# Minibinder design review: a Thiomonas zinc finger protein

The target was the zinc finger CHC2-type domain-containing protein from Thiomonas.

Target sequence: MMPTRSRVPPAKSRAALLSQKPLGRFDRSLLPDPAEFYSRELGTLKGCGAWRDAVCPFHNDTKPSLRVKLETGAWHCFVCGEGGGDVLAFHRRKTGQSFIDACKSLGCWVEG

Starting binder sequence: SLKMLLENILTIAQTPGNSTNIREFIKDVFGEEFKEMMKKSGLKGKLIFIEVLENEIKKLEKDEKYKDNVEVLKEVIEQIKKIQ

The two are predicted to dock like this:
Amino acid sequence: MMPTRSRVPPAKSRAALLSQKPLGRFDRSLLPDPAEFYSRELGTLKGCGAWRDAVCPFHNDTKPSLRVKLETGAWHCFVCGEGGGDVLAFHRRKTGQSFIDACKSLGCWVEG
Amino acid sequence: SLKMLLENILTIAQTPGNSTNIREFIKDVFGEEFKEMMKKSGLKGKLIFIEVLENEIKKLEKDEKYKDNVEVLKEVIEQIKKIQ
Repeated sequence: MMPTRSRVPPAKSRAALLSQKPLGRFDRSLLPDPAEFYSRELGTLKGCGAWRDAVCPFHNDTKPSLRVKLETGAWHCFVCGEGGGDVLAFHRRKTGQSFIDACKSLGCWVEG
Repeated sequence: SLKMLLENILTIAQTPGNSTNIREFIKDVFGEEFKEMMKKSGLKGKLIFIEVLENEIKKLEKDEKYKDNVEVLKEVIEQIKKIQ
């Protein structure tokens, strides 16, 4: 097989072909476990049952006003109104990372 | 790949309270490459993309916990309509 690339595009066209790399995907099943994640981020989680309580990091408060759901990672502060449906939303709010970068940080982005 | 883009949007939208995740995902991928992909797909591709989102909205809007997610999906549809 000769290296002749009669079908090999010019250098500019090769760059265009490389730019068509498949988009990766968010894999919800790869999100960290909410109990482990929130314990690491917030310290001791208080209460029993499906929801736990912690001090909210998004406003100045000494009372536990943040609720986190261990099954789903949903979270809500009933004082400042911040909330989200999963640990990814919490991570993005706390760090300011883009969606894809936050997914990569948490290990839930699958490259294409 | 429009298929992967749609699959990501739908996966994010199926978790209640994910409107900010949807917005930020769109912000990450809504650039010149996305606009060119939609233009190359032509009117048929745009209509299929919109139809998939509209069908998901119909499923999700039955439950109030998805209200904010649904609002963001409608915004995405409007953005797609503006692409020439």

All structures and outcomes here were computed rather than measured, so every effect on binding is a prediction.

## Helix 1 and the target's L23 loop

Round 1 tried M4->E, and predicted binding was weaker. The binder's M4 had rested against target L23 and R25. Glutamate touched target P22 and L23 and hydrogen-bonded to the L23 backbone, but left R25. The pose also shifted: binder T15 met target R28, while T11 lost its backbone hydrogen bond to that arginine and binder D28 lost its packing against target F99.

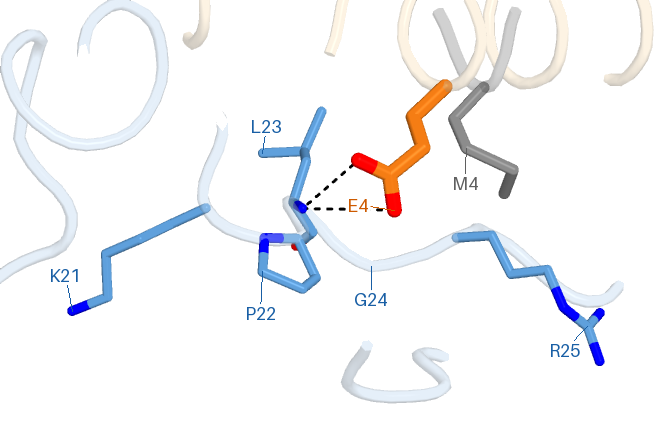
M4->E beside target P22, L23 and R25, with the old side chain in gray, the new one in orange and target residues in blue. Dashes in these pictures mark polar contacts in a single prediction; only those that persist from model to model count as bonds in the text.

## Helix 2 and target R92

In round 2, N21->F was strongly disfavored by the calculation. The binder's N21 had hydrogen-bonded to target D86 and R92 while nestling against L88, A89 and F99. With phenylalanine, the binder could not be placed reliably. The ring cannot make those hydrogen bonds and was probably too large for the space.

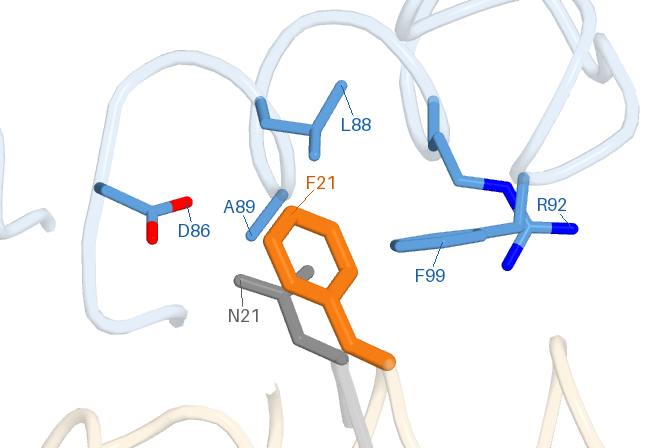
N21->F among target D86, L88, A89, R92 and F99.

Round 3 combined E7->S + T20->S, and the modelled interaction got stronger, making this the baseline. Binder position 7, in helix 1, had no lasting contact before or after. T20 had only grazed target A89 and R92, whereas serine hydrogen-bonded to R92 through both backbone and side chain. Target R28 gained contact with binder T15 and lost its bond to the T11 backbone. The bonds to R92 are a plausible source of the gain, but neither swap was tested alone.

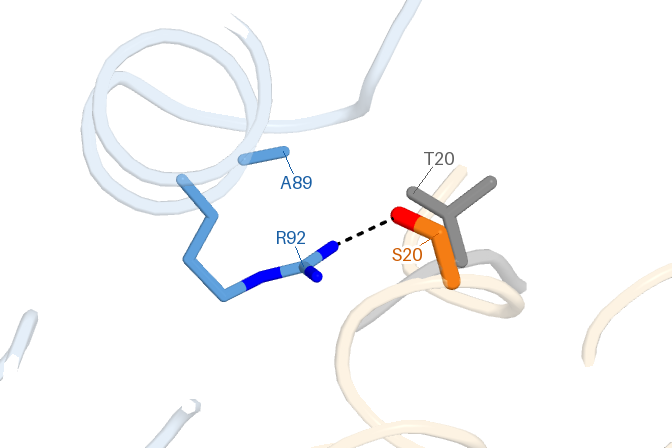
T20->S next to target A89 and R92.

## Helices 1 and 2 against target L23–F26 and F99–I100

Round 4 applied M4->E to the new baseline and was predicted to diminish binding. As before, the binder traded contact with target R25 for contact with P22 and a bond to the L23 backbone. No other contacts changed this time, suggesting that methionine's nonpolar chain suited the surface around L23 better than a carboxylate did.

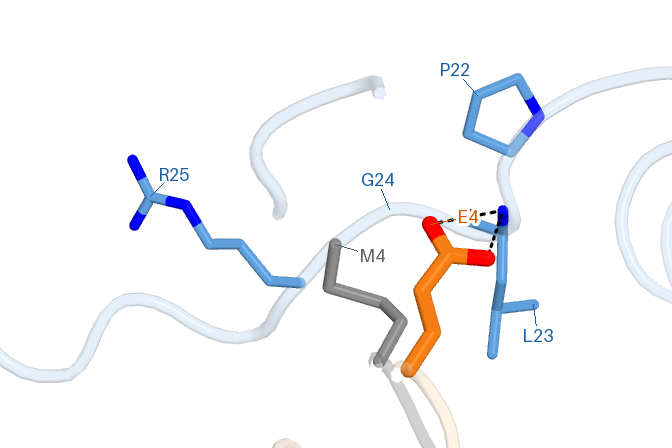
M4->E alongside target P22, L23, G24 and R25.

With L5->W + D28->Q in round 5, predicted binding was much weaker. Binder L5 had leaned on target L23, while binder D28, in helix 2, touched target I100 and hydrogen-bonded to the backbone of F99 and I100. No dependable pose emerged for the variant. Tryptophan may have crowded the loop, or neutral glutamine may have held the backbone less well than a carboxylate; the effects could not be separated.

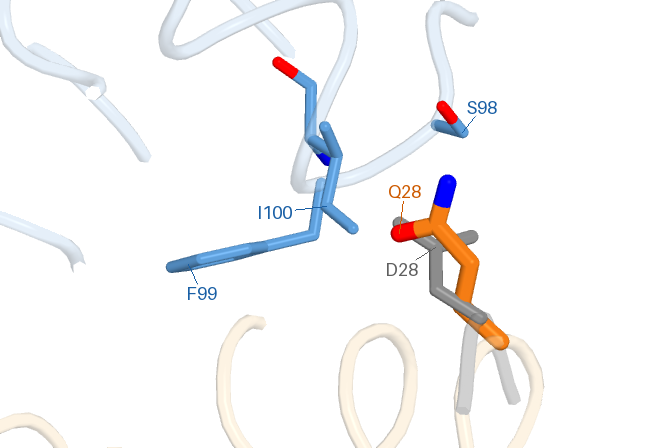
D28->Q near target S98, F99 and I100, with the variant laid onto the earlier design's pose.

Round 6 introduced N8->L in helix 1, and the design was predicted to bind far worse. The binder's N8 had hydrogen-bonded to the backbone of target G24 and F26 and lain against R25. Leucine is similar in size but has no polar side-chain atoms to pair with an exposed backbone, which may be why the binder's placement became uncertain.

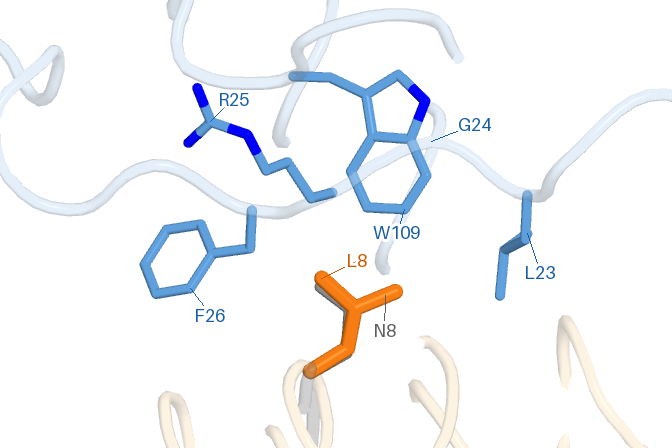
N8->L near target G24, R25 and F26, with the variant superimposed on the earlier design's pose.

The calculation heavily disfavored N8->E in round 7 and gave no trustworthy arrangement of the complex. Asparagine's amide can both donate and accept hydrogen bonds. Glutamate is longer and its carboxylate only accepts, so it probably could not reproduce the pairing with target G24 and F26.

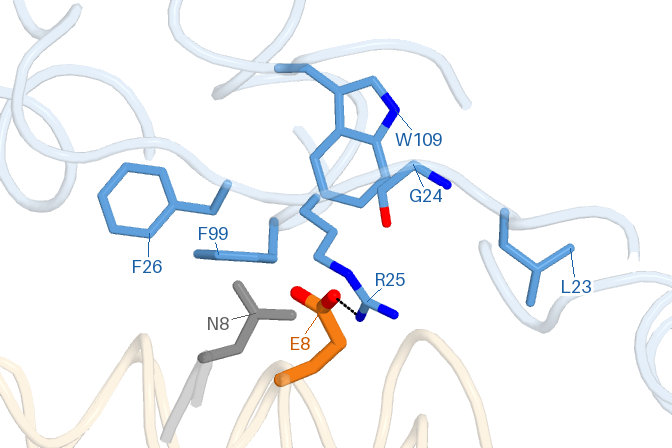
N8->E with target G24, R25, F26 and F99.

Round 8 tested N8->Q, and the modelled interaction got much weaker. Glutamine kept the amide and added just one methylene, yet the pose was again unresolved. The bonds to the target's G24 and F26 backbone therefore seemed to depend on reach as well as chemistry.

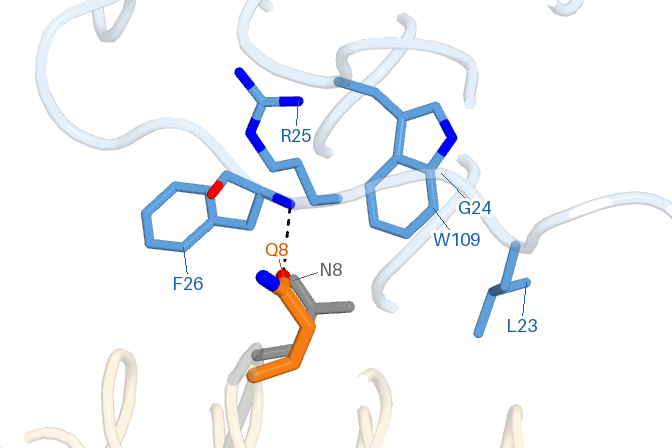
N8->Q beside target L23 through F26 and W109.

## Helix 3 and the target's N-terminal region

In round 9, E33->K was predicted to bind worse. Neither residue held a consistent contact with the target, so the contacts did not explain the result. One possibility is that reversing the charge was unfavorable near a target segment rich in lysine and arginine.

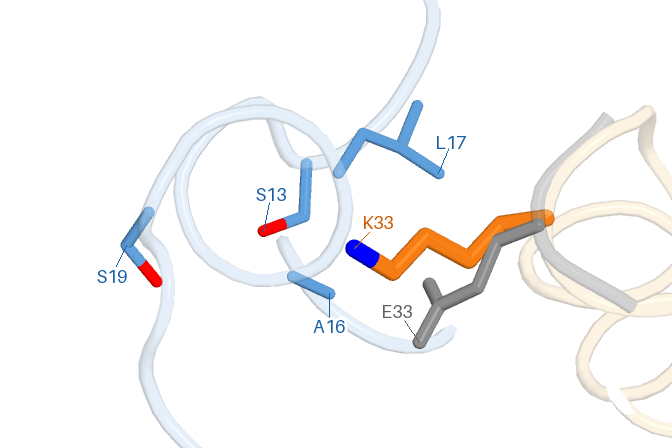
E33->K with target S13, A16, L17 and S19.

## Helix 1 and the loop that follows it

Round 10, N18->A, was predicted to boost binding and joined the baseline. The binder's N18 had hydrogen-bonded to target D86, while alanine made no persistent contact. Nearby, binder T15 exchanged its contact with target R28 for one with D86. The lost bond may have been worth little, since exposed polar groups compete with water and binder N21 already engaged D86, or the smaller residue may have let the loop settle better.

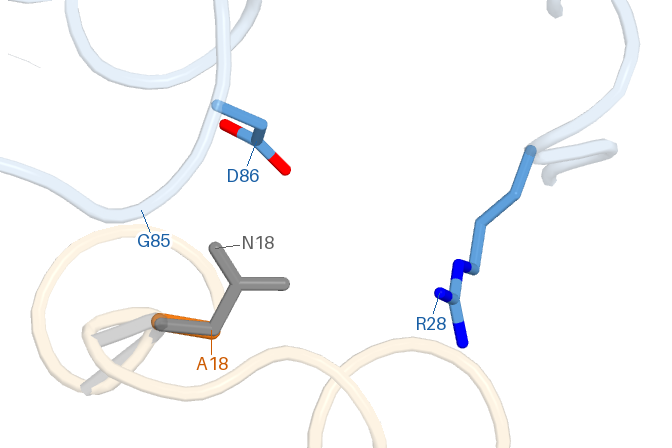
N18->A near target R28, G85 and D86.

After N8->T in round 11, predicted binding was far weaker. No reliable pose remained, and threonine's short, branched side chain presumably could not bridge the backbone of target G24 and F26. Like the leucine, glutamate and glutamine results, this pointed to a need for asparagine's particular geometry.

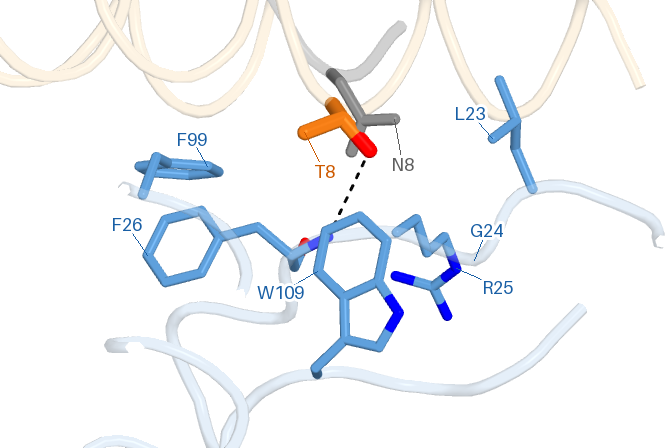
N8->T facing target G24, R25 and F26.

## Helix 2 across target D86–I100

Round 12 made the swap S20->D, which the calculation strongly disfavored. The binder's serine had bonded to target R92 through backbone and side chain, but aspartate only brushed it. An acid beside an arginine looks attractive, yet opposite charges apparently did not make up for the lost hydrogen-bond geometry.

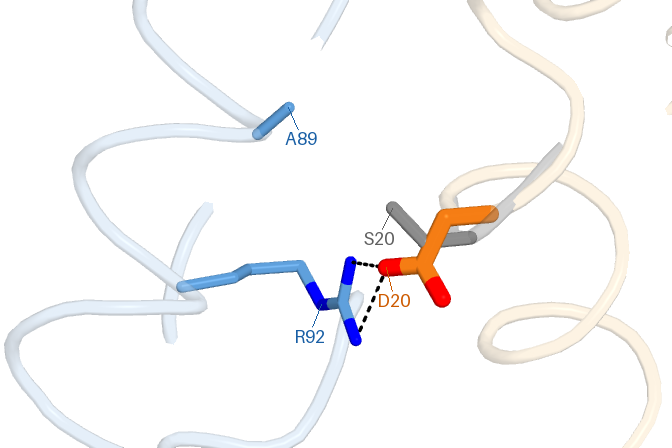
S20->D beside target A89 and R92.

F25->Q, in round 13, was predicted to diminish binding sharply. The binder's F25 had sat against target F99, and with glutamine the complex could not be modelled with confidence. A flexible polar side chain was probably a poor substitute for a ring covering this hydrophobic patch.

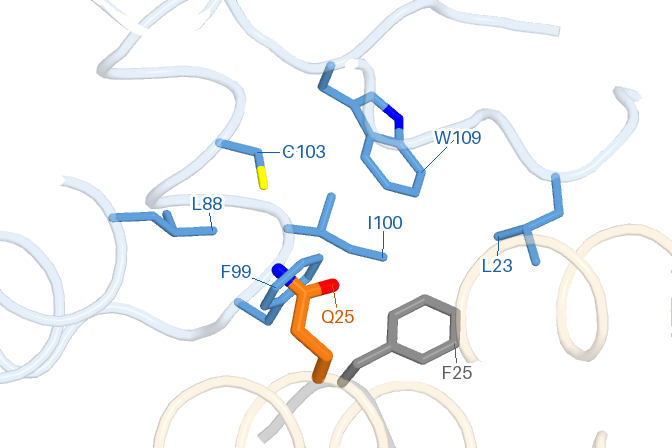
F25->Q among target L88, F99, I100 and W109, with the variant overlaid on the earlier design's pose.

Round 14 brought D28->E, and predicted binding was stronger, so the swap was carried forward. The binder's glutamate retained aspartate's hydrogen bonds to the backbone of target F99 and I100, along with the packing against I100, and added a hydrogen bond to S98. The extra methylene seemed to let the same charged group reach another partner without giving up the old ones.

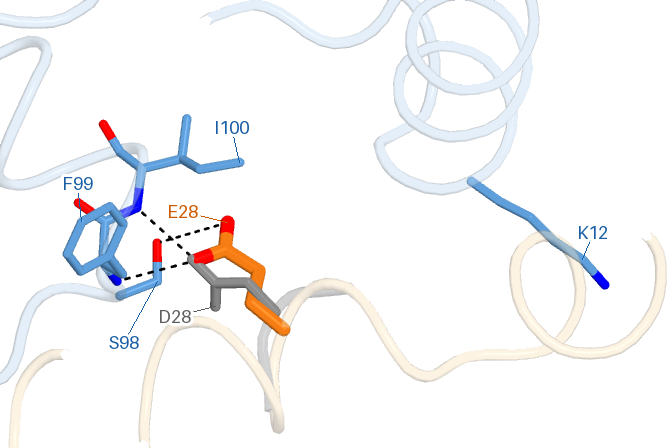
D28->E with target K12, S98, F99 and I100.

With N21->Y in round 15, the modelled interaction became far weaker. The binder had no well-defined position once asparagine's bonds to target D86 and R92 were removed. Tyrosine's hydroxyl offered no rescue, and together with the phenylalanine result this suggested that the space beside target L88, A89 and F99 could not take an aromatic ring.

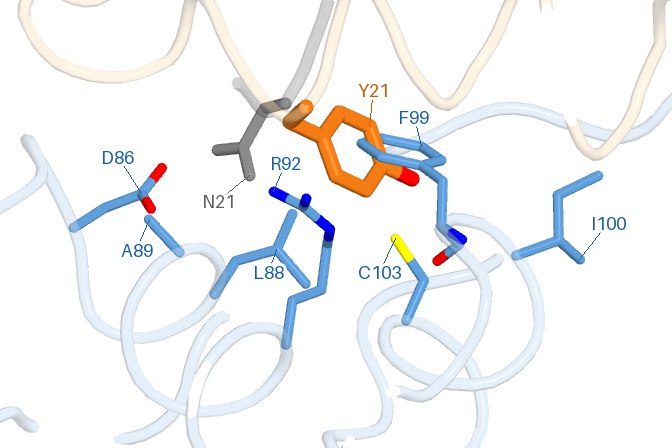
N21->Y amid target D86, L88, A89, R92 and F99, with the variant placed on the earlier design's pose.

Round 16 tried S20->W, and the design was predicted to bind much worse. Tryptophan removed the hydroxyl that had bonded to target R92, and no credible pose was found. Its bulk may also have prevented the close approach that let the binder's backbone reach that arginine.

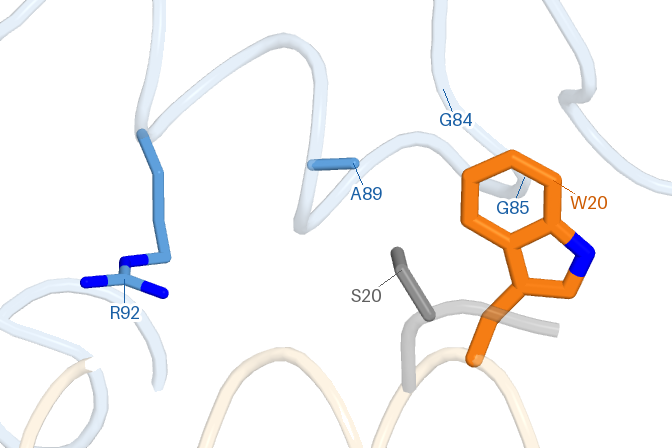
S20->W near target G84, G85, A89 and R92.

In round 17, S20->D, now on the baseline containing E28, was disfavored by the calculation, though less severely than in round 12. This time aspartate formed a salt bridge with target R92, as did binder E24, but serine's backbone and side-chain hydrogen bonds were gone. Considered alongside threonine and tryptophan, this suggested that serine's small size and hydrogen-bond geometry mattered more here than charge pairing.

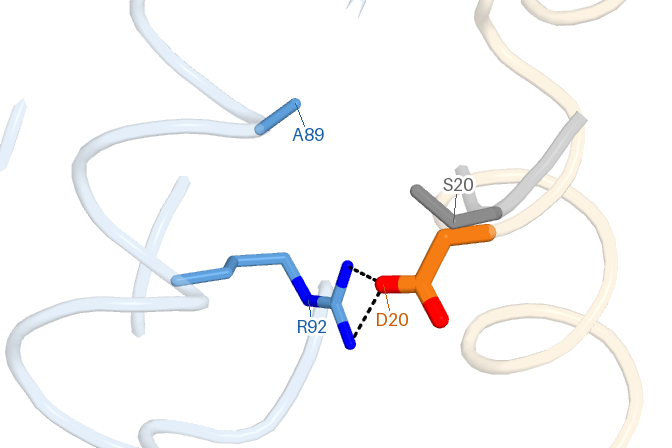
S20->D shown with target A89 and R92.

## The whole interface

The best design was the baseline set in round 14, carrying E7->S + N18->A + T20->S + D28->E. It was predicted to bind far better than the starting design, and its interface was modelled with confidence.

Final binder sequence: SLKMLLSNILTIAQTPGASSNIREFIKEVFGEEFKEMMKKSGLKGKLIFIEVLENEIKKLEKDEKYKDNVEVLKEVIEQIKKIQ

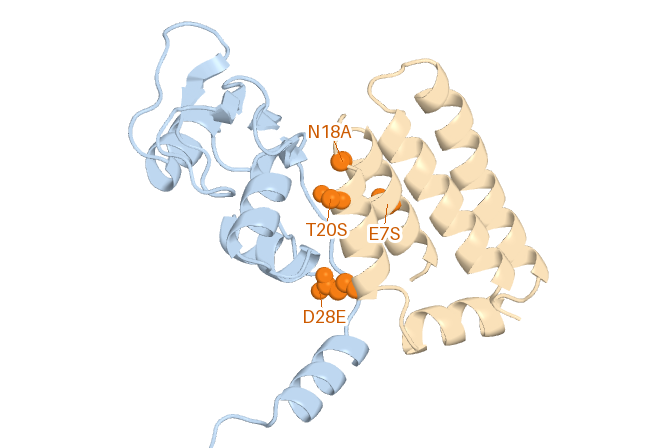
The whole final complex, with the target in pale blue, the binder in pale orange and side chains that differ from the start as orange spheres.

On helix 1, the predictions favored asparagine at binder position 8, paired with the backbone of target G24 and F26. Around it, binder M4 and L5 covered target L23, T11 and I12 met target F26, and I12 also reached target F99. Of these packing residues, only M4 was tested alone, and methionine was preferred to glutamate. In the binder's loop, T15 lay against target G85 and D86, G17 bonded backbone to backbone with G85, and alanine was preferred to asparagine at position 18.

On helix 2, the predictions favored a small hydroxyl side chain at position 20 for target R92, a compact amide at 21 for target D86 and R92, an aromatic ring at 25 for target F99, and glutamate at 28 for target S98 and the F99–I100 backbone. Binder E24 also rested against R92. In helix 3, glutamate was preferred to lysine at 33, and in the final model it hydrogen-bonded to target S19.

The swaps to avoid, by these predictions, were replacements for binder N8, large rings at 20 or 21, acids at 4 or 20, glutamine at 25, and the combination L5->W + D28->Q. Overall, the calculation favored polar side chains of closely matched length set around hydrophobic contacts, and a new hydrogen bond or salt bridge did not by itself ensure stronger predicted binding.